Biochemist: What surface does this nanobody cover? Its target is a DUF3592 domain-containing protein from Coprobacillaceae.

Target: MTETTGSIINIVNTGQVITLTVKYIVDHHVYSFKEEAVLKPARQLLLFKSKRKVPVLGTLRVGQEVTVYYDEKHPSTAYLKDNAR

Starting binder: EVQLVESGGGVVQPGGSLRLSCAASGFTFSLSFMSWVRQAPGKGPEWVSYILTAGFYKRYADSVKGRFTISRDNSKNTLYLQMNSLRPEDTALYYCAKPPGPDEDSSSWLSSQGTLVTVSS

Here is the predicted structure of the unmutated complex.
């Protein structure tokens, strides 16, 4: 897997699931993938036993630049760095 | 209809500077990656630089690193190329373009007129 930088170009939040569309460049061509944002309990609210969850990646916005890992042999195969608990 | 209009070219001496502009319309500029490409007389197109949506991640061809700076102003739908320490080999017609998808021919991005840069003593 090779590291590059991509951009979040769309965020779809259904209330249960946050789906990110990410674009990046390999060899002068634009690729994209979709990935579900991994969530974690809101840290400041744990003392109040809140069920609120937030993305592990932090506050997400359209146009944000993010780190992407892709397969050099199949560049359309990719995922976001640090989108895990 | 996608439109890209380049400006800012001209004739300068070696060591001089120019700032190119690219006015964009017909698409969501702030969500598009953008690039500069140049074509010198008698040569094929040469990729110069690209920039991602927020403008923080930038890449340059080795031949221009340290001398050229790509930037964008998303509020004005405008792409820029600041060219410093210009050399005669930088003489070319410069185009802005959207980078192609994996199924698109990279040569198709030469449809605009471009702006001519001539570096001559």
């Amino acid at each position: 897997m090779t590291e590059t930088t991509g951009s979040i170009i769309n965020i779809v939040n259904t209330g249960q699931v946050i789906t990110l569309t990410v674009k990046y460049i390999v060899d002068h061509h634009v690729y994209s993938f979709k990935e579900e944002a991994v969530l974690k309990p809101a840290r400041q609210l744990l003392l109040f036993k809140s069920k609120r969850k937030v993305p592990v990646l932090g506050t997400l916005r359209v146009g944000q630049e993010v780190t992407v890992y892709y397969d050099e042999k199949h560049p359309s195969t990719a995922y976001l760095k640090d989108n895990a608990r | 209809e996608v439109q890209l209009v380049e400006s800012g070219g001209g004739v300068v001496q070696p060591g001089g500077s120019l700032r190119l502009s690219c006015a964009a319309s017909g698409f969501t500029f702030s969500l598009s990656f953008m690039s500069w490409v140049r074509q010198a007389p008698g040569k094929g197109p040469e990729w110069v630089s690209y920039i991602l949506t927020a403008g923080f991640y930038k890449r340059y061809a080795d031949s221009v690193k340290g001398r050229f700076t790509i930037s964008r102003d998303n509020s004005k739908n405008t792409l820029y190329l600041q060219m410093n320490s210009l050399r005669p080999e930088d003489t070319a017609l410069y185009y802005c373009a959207k980078p192609p998808g994996p199924d698109e021919d990279s040569s198709s991005w030469l449809s605009s007129q471009g702006t001519l840069v001539t570096v001559s003593s």

Structural biologist: Mostly beta strands, around target Thr5, Ile25, Val30 and Glu65. Every structure and binding effect here is computed, not measured. Nanobody numbering is sequential.

Biochemist: Each candidate faces the incumbent, the best design so far. Would serine in place of Ala54, with valine in place of Pro102, hurt the binder's grip?

Structural biologist: Yes, predicted binding weakens. Ser54 adds a hydrogen bond to target Glu65, but binder Gly55 and Phe56 lose theirs, perhaps outweighing gains elsewhere. Position 102 trades target Tyr31 for Ile9.

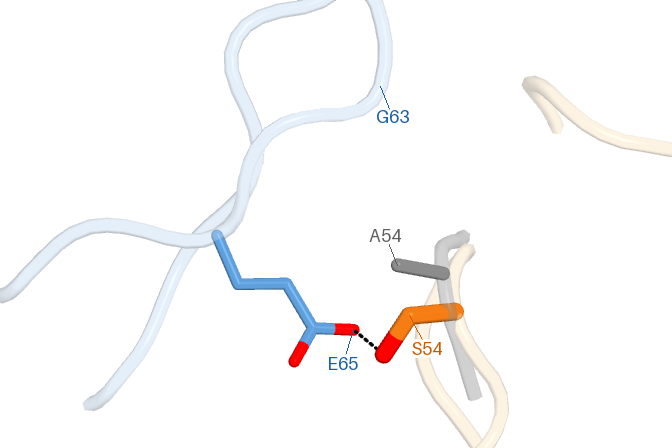
Serine (orange) in place of Ala54 (gray), with target Gly63 and Glu65 (blue). Dashes in these pictures mark polar contacts in a single prediction; the text follows the consensus of the predictions, so the two can differ.

Biochemist: What do valine in place of Leu31 and tryptophan in place of Tyr50 do to binding?

Structural biologist: They weaken it in the model. Position 31 shifts from target Val62 to Ile9, while Trp50 keeps target Ile25 and hydrogen-bonds to His28. These contacts don't explain the loss.

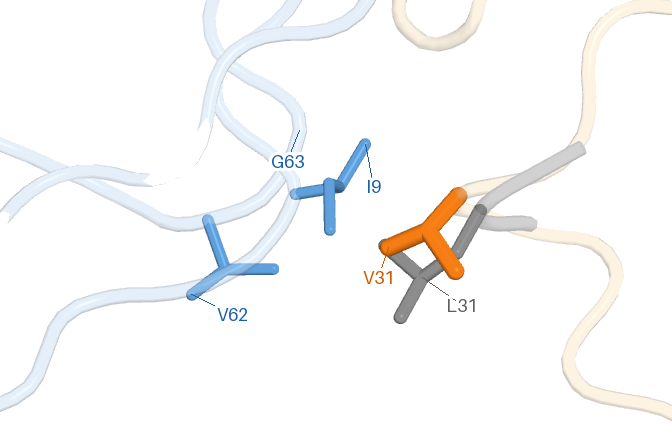
Valine in place of Leu31, with target Ile9 and Val62.

Biochemist: What's the verdict on tyrosine in place of Thr53 and isoleucine in place of Gly101?

Structural biologist: Unfavorable: much weaker predicted binding, with no reliable placement. Thr53 hydrogen-bonds to target Ser7 and the Gly63 backbone, where a ring may not fit.

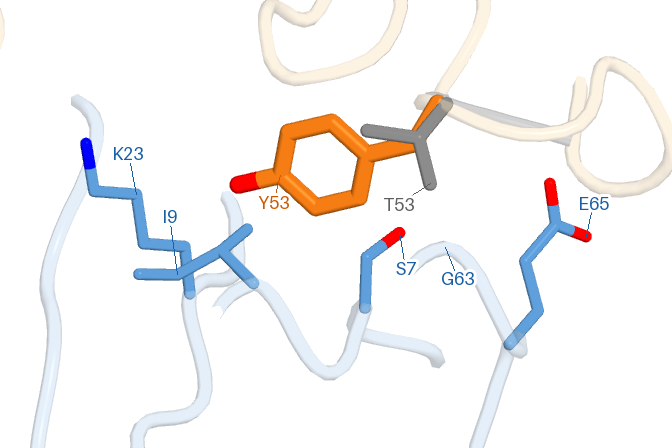
Tyrosine in place of Thr53, overlaid on the earlier pose, with target Ser7 and Gly63.

Biochemist: What do threonine in place of Tyr57 and histidine in place of Pro99 do to affinity?

Structural biologist: Nothing meaningful, as computed. Thr57 keeps target Thr5 and adds a hydrogen bond to Glu65, possibly offsetting His99's looser contact with target Ile25 and Val30. The incumbent stays.

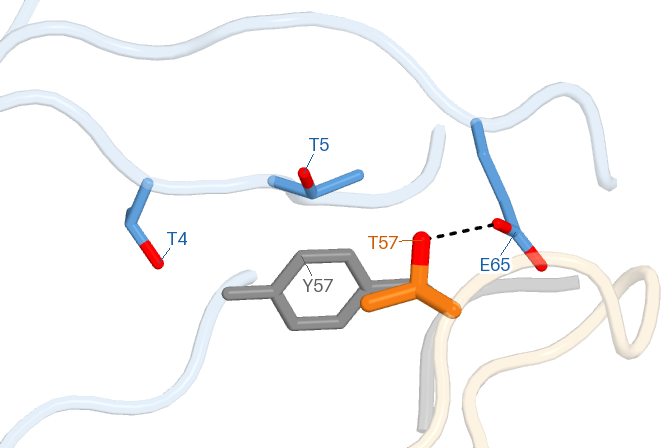
Threonine in place of Tyr57, with target Thr5 and Glu65.

Biochemist: Better, worse or tie: glutamine in place of Leu52 and glutamate in place of Tyr57?

Structural biologist: Far worse, with no dependable predicted complex. Both original residues touch target Thr5 and Glu65, and Glu65 might repel the new glutamate.

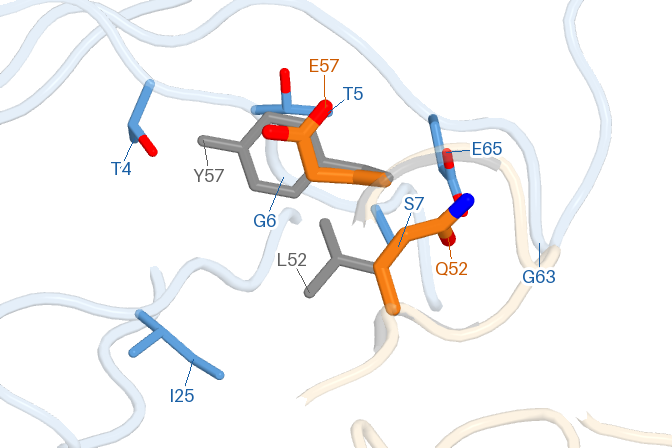
Glutamine and glutamate in place of Leu52 and Tyr57, with target Thr5 and Glu65.

Biochemist: Would valine in place of Phe33 and leucine in place of Gly101 hurt?

Structural biologist: Yes, predicted binding falls sharply, and the placement is uncertain. Phe33 spans target Ser7, Lys23, Tyr24, Ile25 and Val30, probably too broad a patch for valine, though Leu101 may contribute.

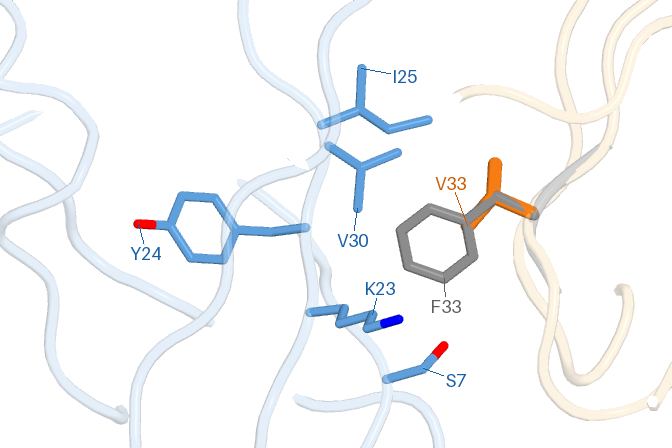
Valine in place of Phe33, overlaid on the earlier pose, with target Ile25 and Val30.

Biochemist: What happens to binding with valine in place of Thr53 and serine in place of Gly101?

Structural biologist: It is predicted to strengthen, and both changes enter the incumbent. Val53, shaped like threonine but nonpolar, gives up the hydrogen bonds and rests against target Gly63. Ser101, like glycine, only grazes target His29 and Val30. Other contacts with target Val62 and Glu65 disappear, so the gain lacks an evident explanation.

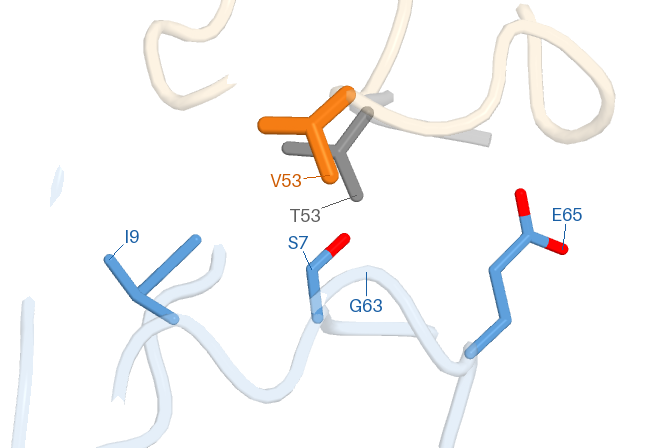
Valine in place of Thr53, with target Ser7 and Gly63.

Biochemist: Your verdict on aspartate in place of binder Ser30 and histidine in place of Trp109?

Structural biologist: Indifferent: predicted binding holds, and neither is kept. Position 30 makes no lasting contact either way, and His109 loses tryptophan's contact with target His28, apparently cheaply.

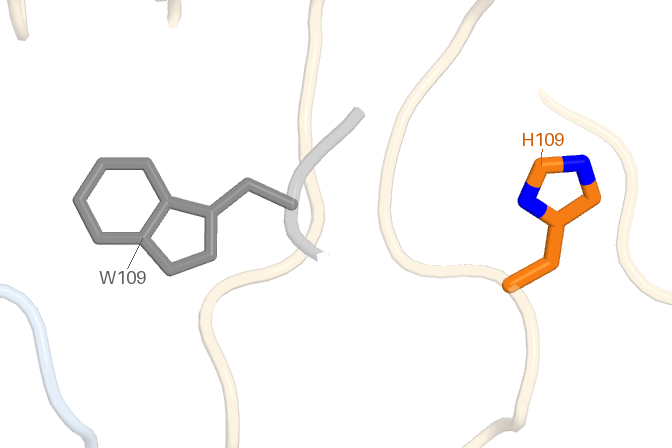
Histidine in place of Trp109, with the old binder overlaid on the new pose.

Biochemist: How does affinity respond to threonine in place of Ala54 and alanine in place of Pro99?

Structural biologist: Computed affinity drops steeply. Thr54 meets target Gly63 and hydrogen-bonds to Glu65, but Ala99 largely loses proline's contact with target Ile25 and Val30. Uncovering those hydrophobic residues may be costly, although the His99 candidate tolerates looser contact.

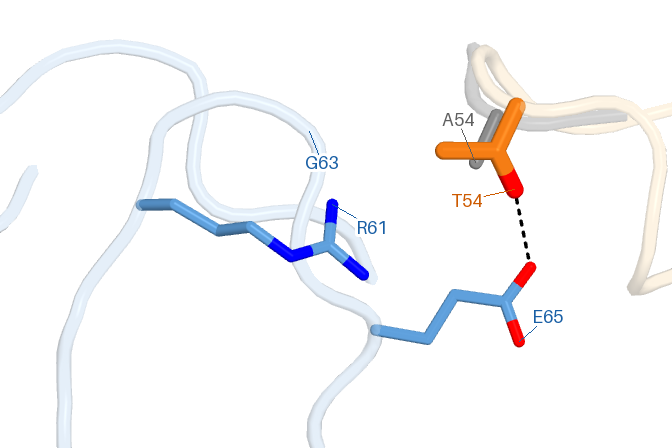
Threonine in place of Ala54, with target Gly63 and Glu65.

Biochemist: How would you tag methionine in place of Tyr50 and glutamine in place of Ser101?

Structural biologist: Worse, by prediction. Met50 still lies against target Ile25, and Gln101 still skims target His29 and Val30, leaving the cause unclear.

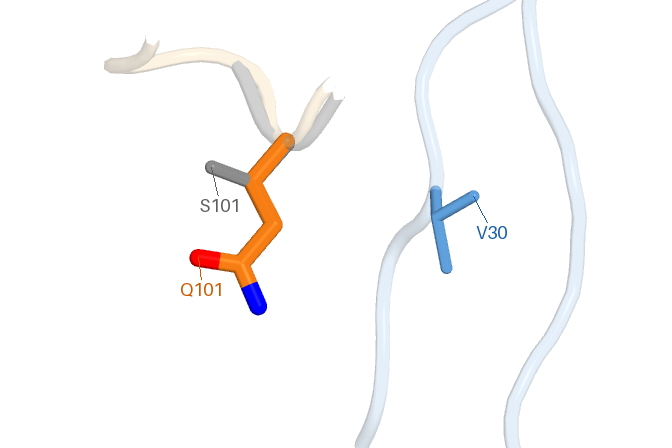
Glutamine in place of Ser101, with target Val30.

Biochemist: Would tryptophan in place of Val53 and valine in place of Pro102 loosen the grip?

Structural biologist: Yes, greatly, in a prediction that cannot settle the binder's position. Val53 sits against target Gly63, and Pro102 against target His29 and Tyr31. As with tyrosine, bulk at 53 is a plausible problem.

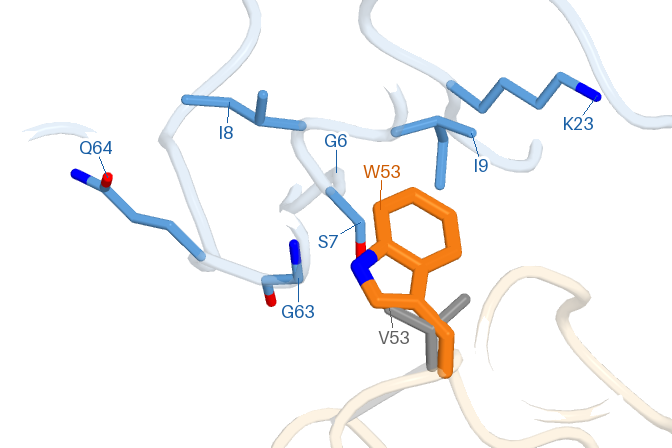
Tryptophan in place of Val53, overlaid on the earlier pose, with target Ile9 and Gly63.

Biochemist: What do histidine in place of Phe56 and serine in place of Tyr57 do to binding?

Structural biologist: Modelled binding weakens greatly, leaving no trustworthy arrangement. Phe56 brushes target Glu65, while Tyr57 covers target Thr5 and bonds to Glu65 through its backbone. Serine may offer too little packing surface.

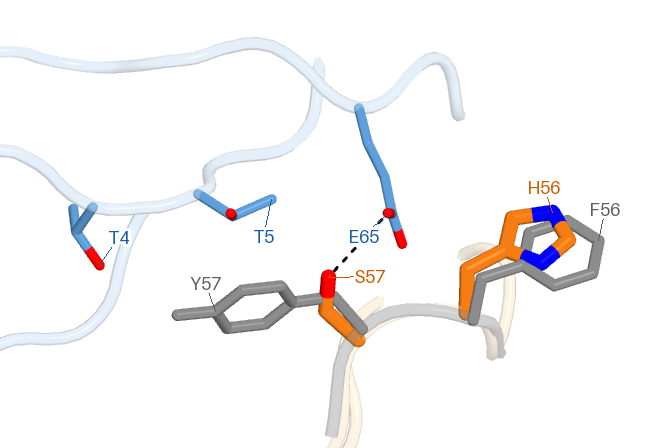
Histidine and serine in place of Phe56 and Tyr57, with target Thr5 and Glu65.

Biochemist: What's the verdict on aspartate in place of Phe33 and histidine in place of Tyr57?

Structural biologist: Strongly unfavorable for predicted binding, with the docking unresolved. Aspartate would put charge against target Ile25 and Val30, probably a poor substitute for a hydrophobic ring. His57 might also disturb packing at target Thr5.

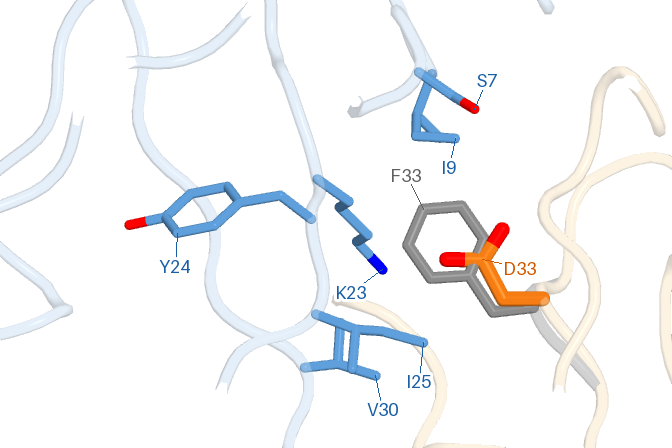
Aspartate in place of Phe33, overlaid on the earlier pose, with target Ile25 and Val30.

Biochemist: What do leucine in place of Tyr50 and aspartate in place of Leu52 do to affinity?

Structural biologist: They lower predicted affinity sharply, and no convincing complex emerges. Tyr50 covers target Ile25, and Leu52 covers target Thr5 and Gly6, where burying a carboxylate is probably expensive.

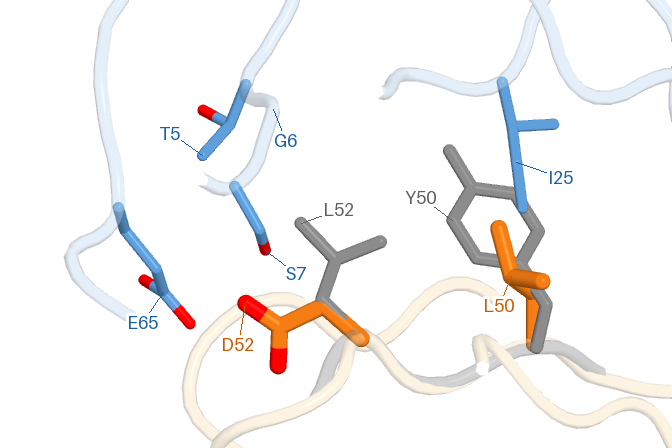
Leucine and aspartate in place of Tyr50 and Leu52, overlaid on the earlier pose, with target Gly6 and Ile25.

Biochemist: Better, worse or tie: valine in place of Pro102 and histidine in place of Trp109?

Structural biologist: Better, as predicted, and both join the incumbent. Val102 retains target His29 and Tyr31 and adds a backbone-to-backbone hydrogen bond with Val30, while His109 lets go of target His28. Unlike proline, valine has a backbone NH to donate, which may help. But neither change is isolated, and Val102 also appears in losing candidates.

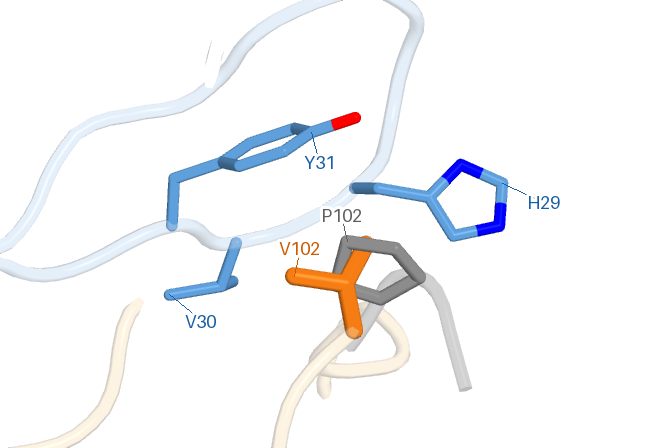
Valine in place of Pro102, with target His29, Val30 and Tyr31.

Biochemist: Would serine in place of Leu52 and leucine in place of Tyr57 hurt?

Structural biologist: Yes, expected binding is far weaker. Leu57 preserves tyrosine's contacts, but Ser52 loses target Thr5 and Gly6, and binder Phe33 and Val53 shed contacts too. Leu52 may help seat its neighbors.

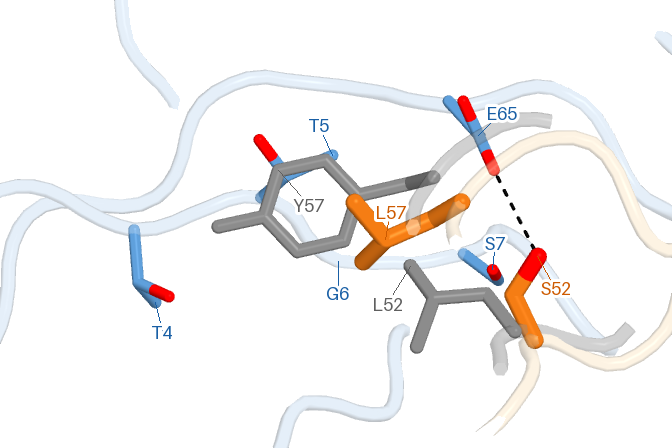
Serine and leucine in place of Leu52 and Tyr57, with target Thr5 and Gly6.

Biochemist: What do proline in place of Phe33 and glycine in place of Pro99 do to binding?

Structural biologist: They weaken it severely in the model, which finds no credible fit. Pro99 now only skirts target Ile25, His28 and Val30, so losing Phe33's broad contact seems the likelier cause, though glycine could loosen the loop.

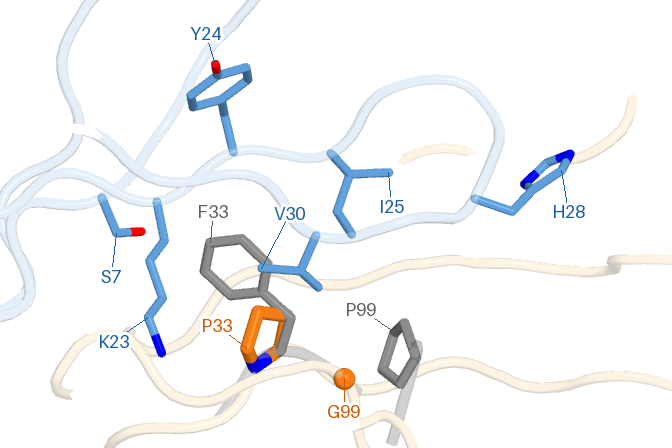
Proline and glycine in place of Phe33 and Pro99, overlaid on the earlier pose, with target Ile25 and Val30.

Biochemist: Which design is best overall?

Structural biologist: The one carrying Val53, Ser101, Val102 and His109. It is predicted to bind far better than the start, with a confidently modelled interface.

Its sequence: EVQLVESGGGVVQPGGSLRLSCAASGFTFSLSFMSWVRQAPGKGPEWVSYILVAGFYKRYADSVKGRFTISRDNSKNTLYLQMNSLRPEDTALYYCAKPPSVDEDSSSHLSSQGTLVTVSS

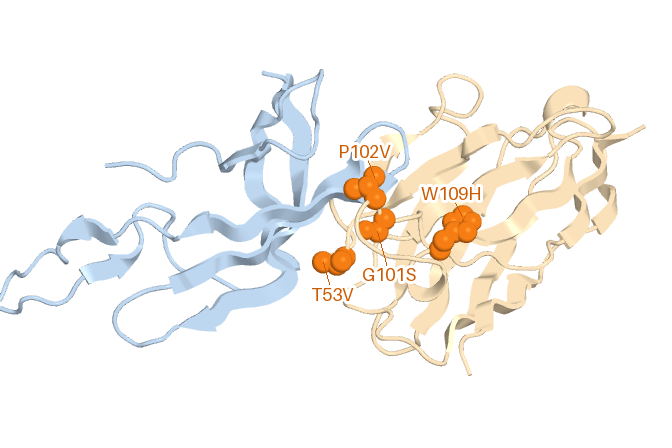
The final complex, with target pale blue, binder pale orange and changed side chains as orange spheres.

Biochemist: So what does this target want from a binder?

Structural biologist: The predictions favor aromatic Phe33 and Tyr50 over target Ile25, Trp47 against target His28, and hydrophobic Leu52 on target Thr5 and Gly6. Compact valine suits position 53, beside target Ile9 and Gly63. Position 57 should cover target Thr5 while its backbone bonds to Glu65, as tyrosine and threonine do. Binder Pro100 and Val102 pair their backbones with target Val30.

They disfavor replacing Phe33, large rings at 53, polar residues at 52, and alanine or glycine at 99, although each warning rests on paired changes. An extra hydrogen bond alone is no assurance of stronger predicted binding.